# Shaping a nanobody against a fungal SAM domain protein

The target is a SAM domain-containing protein from *Rhizophagus irregularis*.

Target sequence: MDLCLKEIIHNFTTNELLFYLDNLNLQLDQEDIEILKRSKISGPNFLHLNKEDLLRINLELGPAITLSVFISKINAGTVQQEDLIPCIMRMKRPYSEYF

Starting nanobody, numbered sequentially along the chain: EVQLLESGGGLVQAGDSLRLSCAASGRTRSILLMGWFRQAPGKEREFVAAIIWVPDSTYYADSVKGRFTISRDNAKNTVYLQMNSLKPEDTAIYYCAALVVRFDADDGSLDLTDYWGQGTQVTVSS

Here is the predicted structure of the unmutated complex.
Amino acid sequence: MDLCLKEIIHNFTTNELLFYLDNLNLQLDQEDIEILKRSKISGPNFLHLNKEDLLRINLELGPAITLSVFISKINAGTVQQEDLIPCIMRMKRPYSEYF
Amino acid sequence: EVQLLESGGGLVQAGDSLRLSCAASGRTRSILLMGWFRQAPGKEREFVAAIIWVPDSTYYADSVKGRFTISRDNAKNTVYLQMNSLKPEDTAIYYCAALVVRFDADDGSLDLTDYWGQGTQVTVSS
């Protein structure tokens, strides 16, 4: 059974993503969250951002580095080895149709 | 650390309903999702239902769709599994589980940790 943090995040809307980021210890302040909201960053967009993109939307260097590291760790395959939850993405689109 | 406490199991007749509860306590702010799994004697643990904390997206195993409903109470960090139209094949130990994401901004580490309750027995007699 696979648990895919990347796949879960990929399905977040902007508001869902921002809620979750605010609950993590990413040291983001309210202005940082508002910048991401105004830029309409959603789960899929978020996973493709790098430090330079984050600086271009006017995040300060500290938050930009923190988020770029977080994104890099997600994309590097933080696949949980536990049997907790199957990859929910497969359940939303029955993967048996694509064997 | 997160602690999970299940309740609500018991012995019921086929066709009856039962409601399971799972209360999360401790460092719950980073819970990404919670869910229910079950294990019948001699079988592997199987997925039953899950709910993502925001936006309350719900997911079900095919064998329980239309009969079971997962929900949560935001104020209590508690999830519920409403089980209707129970069948003998639903007999199992039901486990609550939570997935927690932790990120350390100082060293850049990302950790995913799953937490499990002790389980609650559900027995459905014919």
């Amino acid at each position: 059974m696979d648990l895919c943090l990347k796949e879960i995040i990929h399905n977040f809307t902007t508001n869902e993503l921002l809620f979750y980021l605010d609950n993590l210890n990413l040291q983001l302040d309210q202005e940082d969250i508002e910048i991401l909201k105004r830029s309409k960053i959603s789960g899929p967009n978020f996973l493709h951002l790098n430090k330079e993109d984050l600086l271009r939307i006017n995040l300060e260097l500290g938050p930009a580095i923190t988020l770029s590291v977080f994104i890099s760790k997600i994309n590097a395959g933080t696949v949980q080895q536990e049997d907790l939850i199957p990859c929910i993405m497969r359940m939303k689109r029955p993967y048996s149709e694509y064997f | 650390e997160v602690q999970l406490l299940e309740s609500g199991g018991g012995l019921v007749q086929a066709g009856d309903s039962l409601r399971l509860s799972c209360a999360a306590s401790g460092r719950t702010r980073s819970i990404l999702l919670m869910g229910w799994f079950r294990q019948a004697p001699g079988k592997e643990r199987e997925f039953v239902a899950a709910i993502i904390w925001v936006p309350d997206s719900t997911y079900y195993a095919d064998s329980v769709k239309g009969r079971f409903t997962i929900s949560r109470d935001n104020a209590k960090n508690t999830v519920y599994l409403q089980m209707n139209s129970l069948k003998p094949e639903d007999t199992a130990i039901y486990y609550c589980a939570a997935l927690v994401v932790r990120f350390d901004a100082d060293d850049g580490s990302l950790d995913l940790t799953d937490y499990w309750g002790q389980g609650t027995q559900v027995t459905v007699s014919s």

All structures and binding effects described here are computed predictions, not measurements.

## CDR2 and the surrounding loops

What happens when the nanobody's CDR2 takes the mutation Pro55 to Ser? The proline rests against target Glu16. The change is expected to enhance affinity, so this design becomes the template, the running best on which each step builds. Ser55 keeps that contact, while binder Ile52 and Val54 reach target Phe12, and Val54 also meets target Tyr20. Removing the rigid ring may let the loop settle.

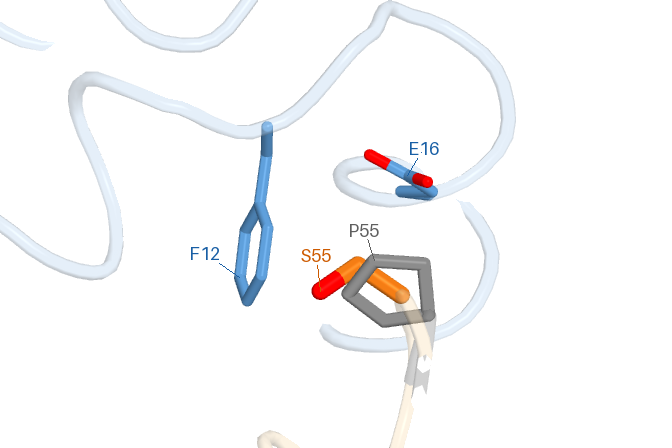
Pro55 to Ser beside target Phe12 and Glu16, with the old side chain gray, the new one orange and target residues blue. These views use one predicted model apiece and draw its polar contacts as dashes; the text counts only contacts that most of the models share.

How about Ser57 to Arg with Ala105 to Val? Ser57 has no steady partner, and Ala105, in CDR3, touches target Gln27. The predicted effect is positive, and both join the template. Arg57 forms a salt bridge with target Glu16 and hydrogen-bonds to the backbone of target Asn11, while Val105 adds hydrophobic contact with target Leu26. Either could be responsible.

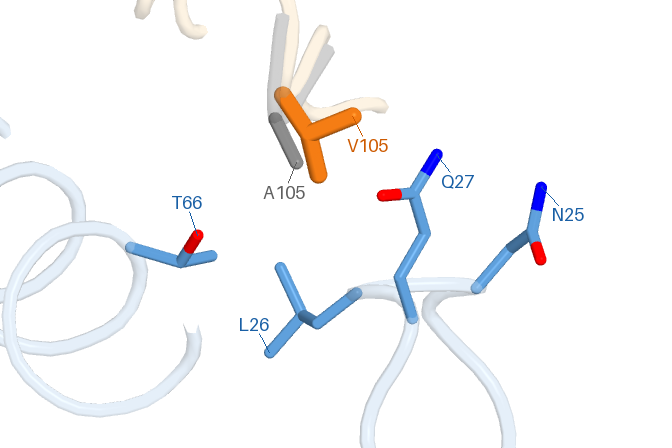
Ala105 to Val near target Leu26 and Gln27.

What comes of Leu33 to Phe in CDR1 and Ser109 to Arg in CDR3? Leu33 lies against target Ile88, and Ser109 grazes target Lys73. Predicted affinity hardly moves, so the template stays. Phe33 meets target Ile8 and Met91 instead, perhaps an even hydrophobic trade, and Arg109 finds no lasting partner.

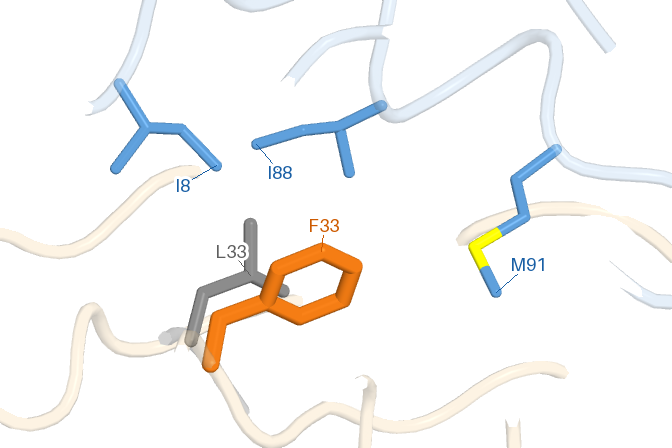
Leu33 to Phe among target Ile8, Ile88 and Met91.

How does Ser55 to Met fare, where the serine touches target Glu16? It is predicted to destabilize the complex and is dropped. Methionine reaches target Phe12 as well as Glu16, but its long side chain may cost more to accommodate than the contact repays.

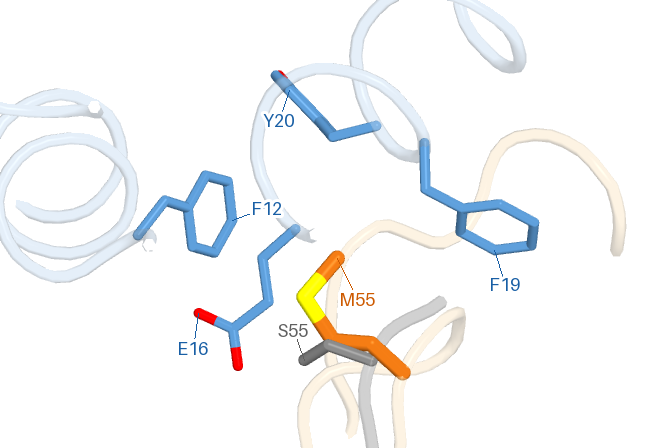
Ser55 to Met near target Phe12 and Glu16, with the old binder laid onto the new pose.

## CDR1 and the central hydrophobic surface

What do Thr28 to Tyr and Ser30 to Gly do in CDR1? Thr28 makes no steady contact, and Ser30 brushes target Asn23 and Leu24. This step is predicted to stabilize the complex, and both mutations are carried forward. The pose shifts, and the Gly30 backbone hydrogen-bonds to target Tyr20, while Tyr28 remains unengaged. Glycine's flexibility may permit that bond, though the two contributions cannot be separated.

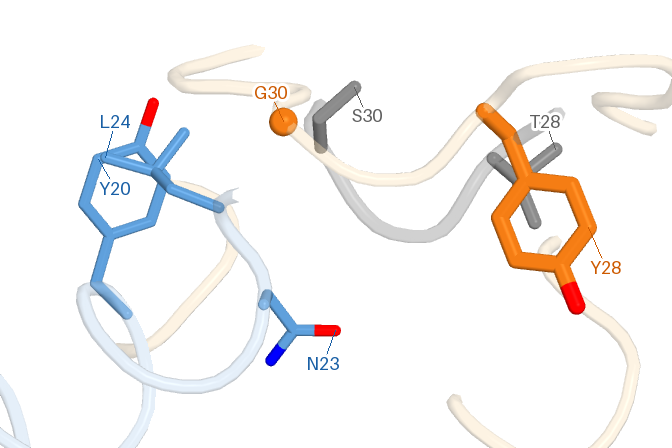
Ser30 to Gly and Thr28 to Tyr, with target Tyr20, Asn23 and Leu24.

What follows from Val101 to Tyr and Val105 to Ser in CDR3? Val101 sits against target Leu5 and Leu24, and Val105 against target Leu26 and Gln27. The pair is expected to reduce affinity sharply and is discarded. No reliable pose emerges. Tyrosine may be too large for the space by the leucines, and serine offers less hydrophobic surface.

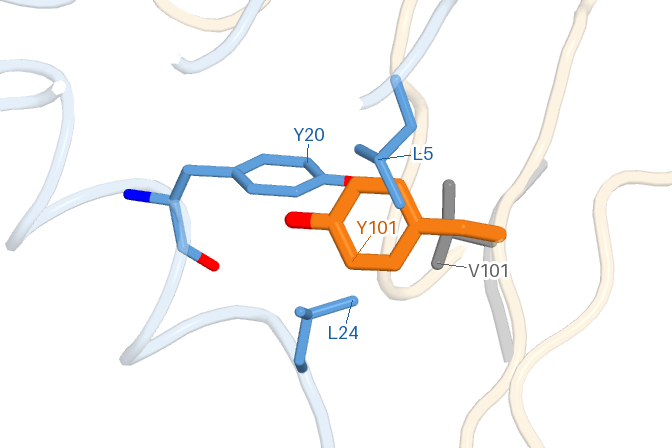
Val101 to Tyr, laid onto the earlier design's pose, with target Leu5, Tyr20 and Leu24.

And Ile52 to Lys in CDR2, with Ala98 to Asn in CDR3? Ile52 contacts target Ile8 and Phe12, while Ala98 just reaches target Leu84. The predicted effect is strongly negative, and the template stands. Lys52 keeps the same neighbors, Asn98 grazes target Met91, and binder Arg57 loses its packing against target Asn11. Placing a charge on nonpolar surface is one plausible cost.

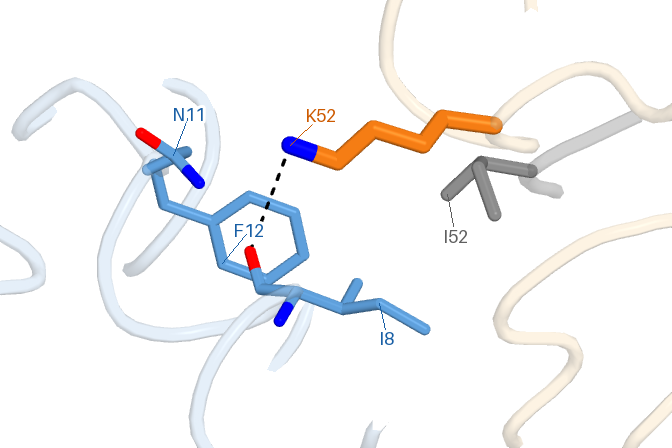
Ile52 to Lys beside target Ile8, Asn11 and Phe12.

Where do Arg29 to Tyr in CDR1 and Thr113 to Arg in CDR3 lead? Arg29 hydrogen-bonds to the backbone of target Asp22 and leans on target Asn23, whereas Thr113 has no regular partner. Together they are expected to reduce affinity, so neither is kept. Tyr29 only skims Asn23, Arg113 stays unengaged, and binder Leu110 trades target Leu5 for Met1. The lost hydrogen bond may contribute.

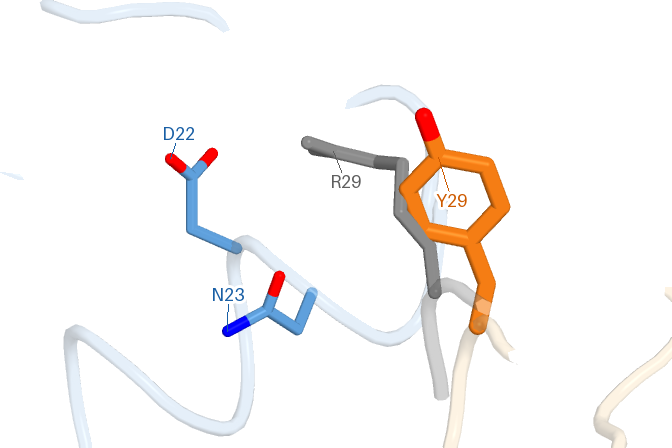
Arg29 to Tyr beside target Asp22 and Asn23.

## The CDR2 edge and the CDR3 contact patch

What if CDR2 takes Arg57 to Asp and Tyr59 to Val? Arg57 engages target Asn11 and Glu16, and Tyr59 rests on target Met91. The predicted effect is about neutral, leaving the template unchanged. Asp57 has no steady contact, and Val59 meets target Arg93. The salt bridge apparently adds little, perhaps because water competes for both charges.

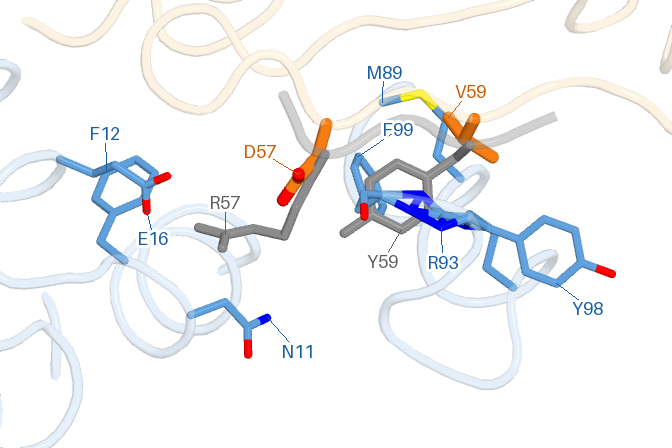
Tyr59 to Val and Arg57 to Asp, with target Asn11, Glu16 and Arg93.

How does Arg57 to Thr combine with Leu110 to Tyr? Arg57 has the partners just described. Leu110, in CDR3, nestles among target Leu5, Phe70, Lys73, Ile74 and Val79, and its backbone hydrogen-bonds to that of target Gln80. This step is predicted to destabilize the complex greatly and is set aside. Thr57 disengages, and Tyr110 loses target Ile74, Val79 and Gln80. Since position 57 seemed tolerant, a poorly fitting ring at 110 is the likelier cause.

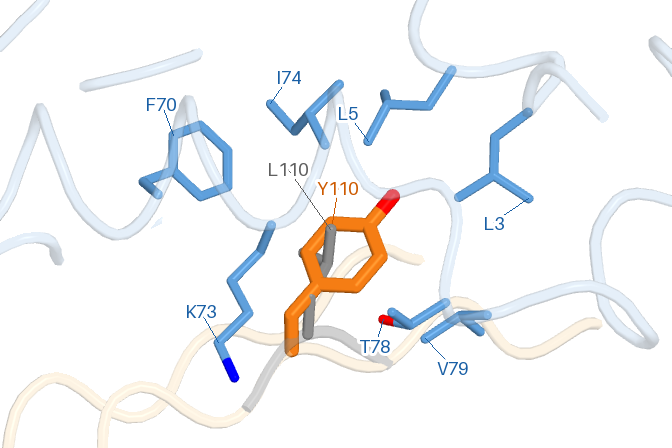
Leu110 to Tyr among target Leu5, Phe70, Lys73 and Ile74.

What about Arg29 to Leu with Val101 to Arg? Arg29 contacts target Asp22 and Asn23, and Val101 touches target Leu5 and Leu24. Expected affinity falls steeply, and both are dropped. The nanobody can no longer be placed with confidence. Leucine cannot make arginine's side-chain hydrogen bond, and position 101 may resist bulk, whether aromatic or charged.

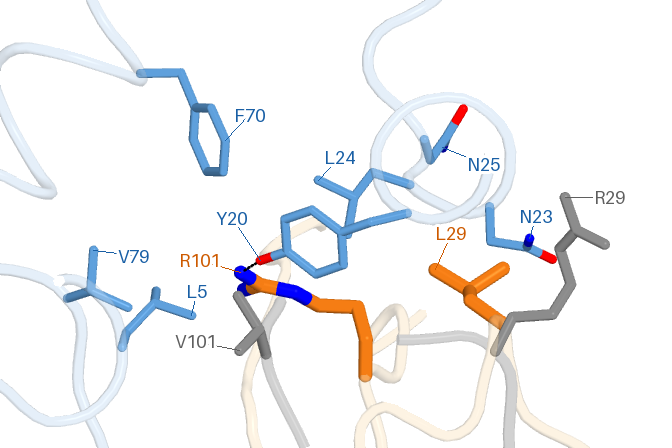
Val101 to Arg and Arg29 to Leu, with target Leu5, Tyr20, Asn23 and Leu24.

How does CDR3 respond to Gly108 to His and Leu110 to Trp? The Gly108 backbone hydrogen-bonds to target Lys73, beside the hydrophobic pocket that holds Leu110. The predicted effect is large and negative, so the template remains. His108 touches target Val69 but lacks the hydrogen bond, and Trp110 retains only target Leu5 and Lys73. Either bulky replacement could unseat the loop.

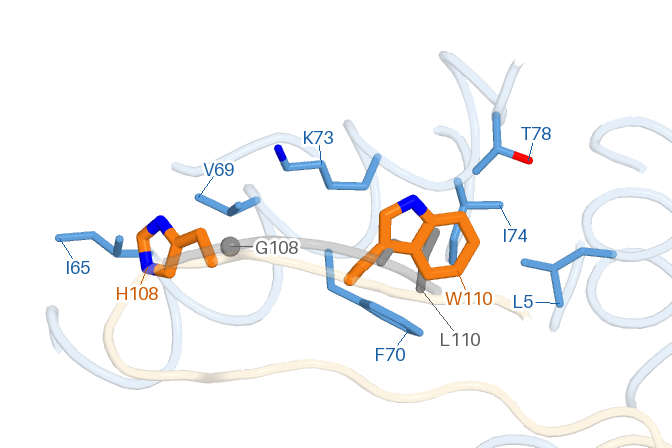
Leu110 to Trp and Gly108 to His, with target Leu5, Val69, Phe70 and Lys73.

What results from Leu99 to Tyr and Phe103 to Ile, also in CDR3? Leu99 contacts target Asp83 and Leu84, and Phe103 covers target Leu26, Val69 and Phe70. These mutations are expected to reduce affinity greatly and are left behind. Tyr99 switches to target Cys4 and Met91 and hydrogen-bonds to target Asp2, while Ile103 loses target Val69. Binder Val101, Val105 and Leu110 also shed contacts, suggesting disruption along the loop that the new bond cannot offset.

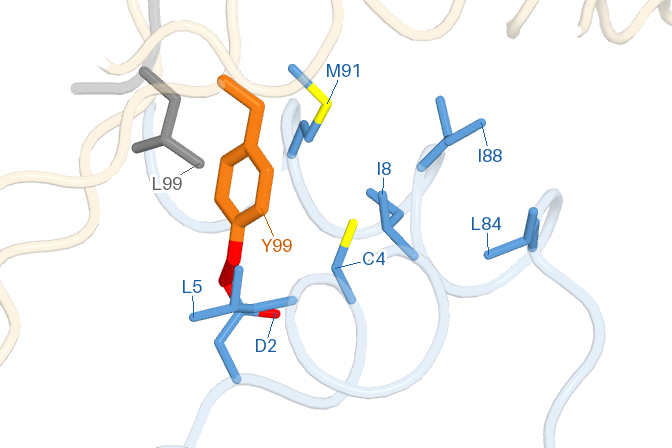
Leu99 to Tyr near target Asp2, Cys4, Leu84 and Met91.

And Leu99 to Phe with Leu110 to Val? The leucines lie by target Leu84 and in the target's Phe70 pocket, respectively. The pair is predicted to destabilize the complex and is not adopted. Phe99 has no steady partner, Val110 reaches only target Phe70 and Lys73, and the shifted pose lacks the bond from binder Gly30 to target Tyr20. Hydrophobicity seems insufficient without a matching shape.

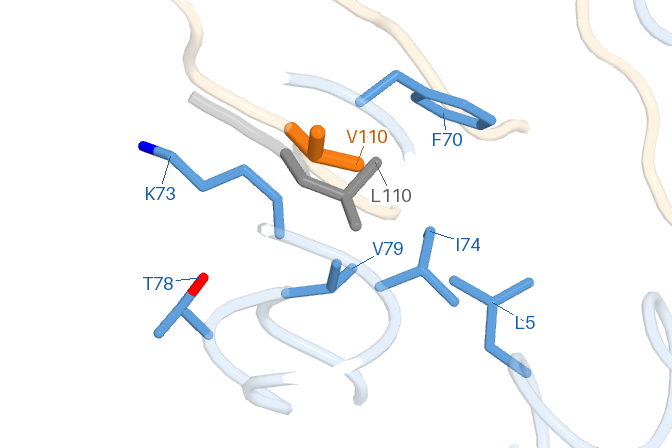
Leu110 to Val among target Leu5, Phe70, Lys73 and Val79.

## Polar rim and hydrophobic pocket

What is the effect of Ile31 to Asp in CDR1 with Ser55 to His? Ile31 lightly touches target Tyr20, and Ser55 meets target Glu16. The predicted effect is negative, and neither is retained. Asp31 still grazes Tyr20, His55 disengages, and binder Arg29 loses its bond to target Asp22. This fits a preference for a small residue at 55, though the new charge may also disturb CDR1.

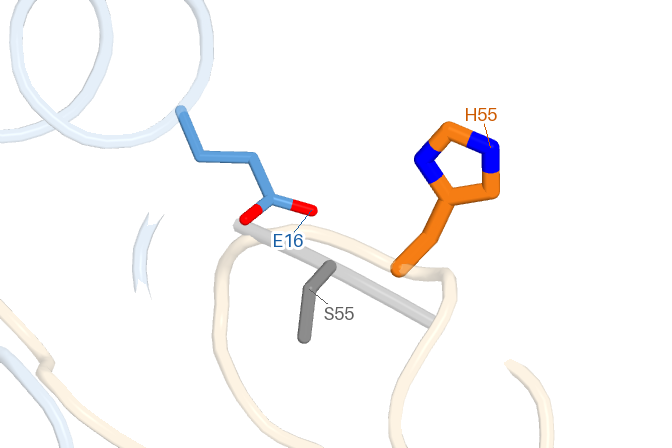
Ser55 to His beside target Glu16.

How do Gly30 to Met and Ala97 to Ile play out? Gly30 bonds to target Tyr20, and Ala97, at the base of CDR3, touches target Leu84. They are expected to reduce affinity, so the template holds. In a shifted pose, Met30 merely brushes target Asn23 and Leu24, Ile97 meets target Met91, and binder Arg29 loses its contacts. A side chain at 30 may hinder CDR1's close approach.

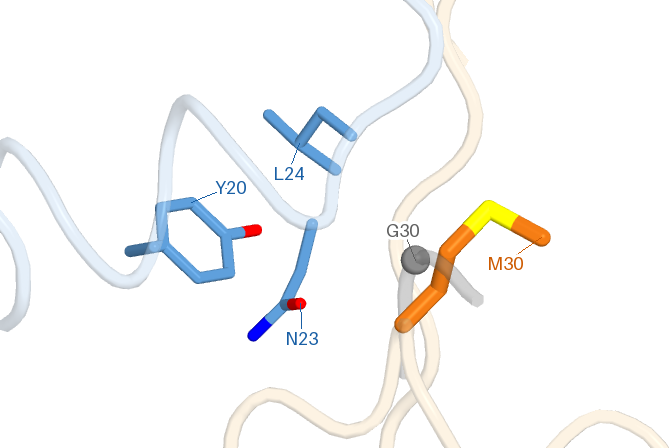
Gly30 to Met near target Tyr20, Asn23 and Leu24.

What does Leu110 to Val do alone? The leucine spans the pocket between target Leu5 and Ile74. The mutation is predicted to destabilize the complex and is dropped. Valine keeps target Phe70 and Lys73 but loses Leu5, Ile74, Val79 and the backbone bond to Gln80. It is probably too short to fill the pocket.

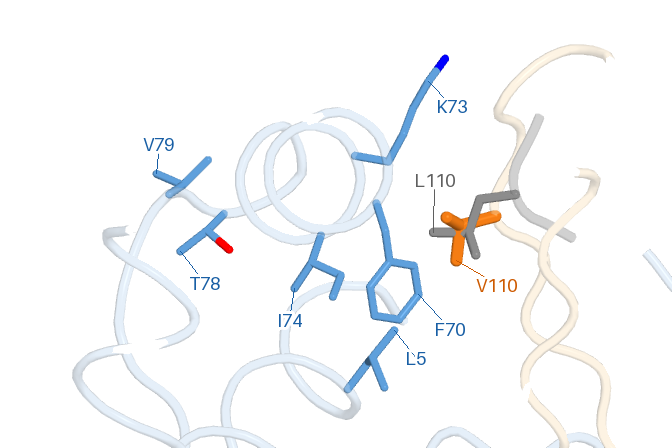
Leu110 to Val with target Leu5, Phe70, Lys73 and Ile74.

What about Arg57 to Asn alone, replacing the partner of target Asn11 and Glu16? Expected affinity is essentially unchanged, and the template stays. Asn57 makes no lasting contact, so arginine's interactions appear dispensable. This hints that Val105 supplied their earlier joint gain, although that mutation is never tested alone.

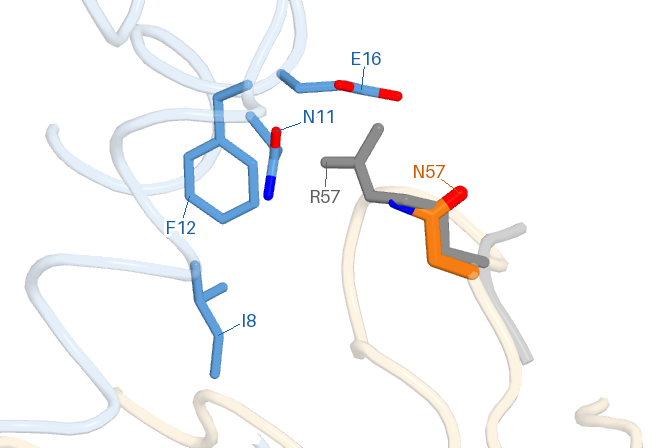
Arg57 to Asn near target Asn11, Phe12 and Glu16.

## What the target wants from a binder

The best design carries Thr28 to Tyr, Ser30 to Gly, Pro55 to Ser, Ser57 to Arg and Ala105 to Val. Together they are expected to enhance affinity greatly over the start, with a confidently modelled interface.

Final sequence: EVQLLESGGGLVQAGDSLRLSCAASGRYRGILLMGWFRQAPGKEREFVAAIIWVSDRTYYADSVKGRFTISRDNAKNTVYLQMNSLKPEDTAIYYCAALVVRFDVDDGSLDLTDYWGQGTQVTVSS

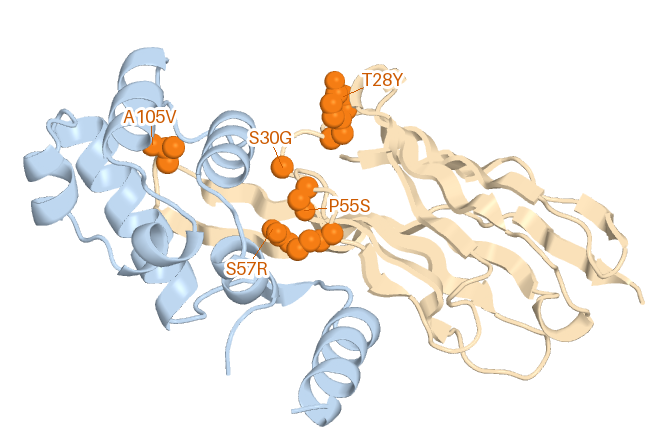
The final complex, with the target pale blue, the binder pale orange and side chains that differ from the start as orange spheres.

The predictions favor hydrophobic side chains of closely matched size, especially in CDR3. The clearest case is binder Leu110, in the pocket around target Phe70 and Ile74: valine lowers predicted affinity, and the variants carrying aromatics there fare far worse. Paired mutations give less direct support to binder Val101 by target Leu5 and Leu24, binder Phe103 and Val105 by target Leu26, and binder Leu99 by target Leu84.

In CDR2, they favor nonpolar Ile52 against target Ile8 and Phe12, and a small serine at 55, while position 57 is permissive. In CDR1, they lean toward Arg29 and Gly30, which hydrogen-bond to target Asp22 and Tyr20. They argue against charge on the hydrophobic surface, extra bulk at binder positions 30, 55, 99, 101 and 108, and changes that sacrifice the backbone hydrogen bonds of Gly30, Gly108 or Leu110.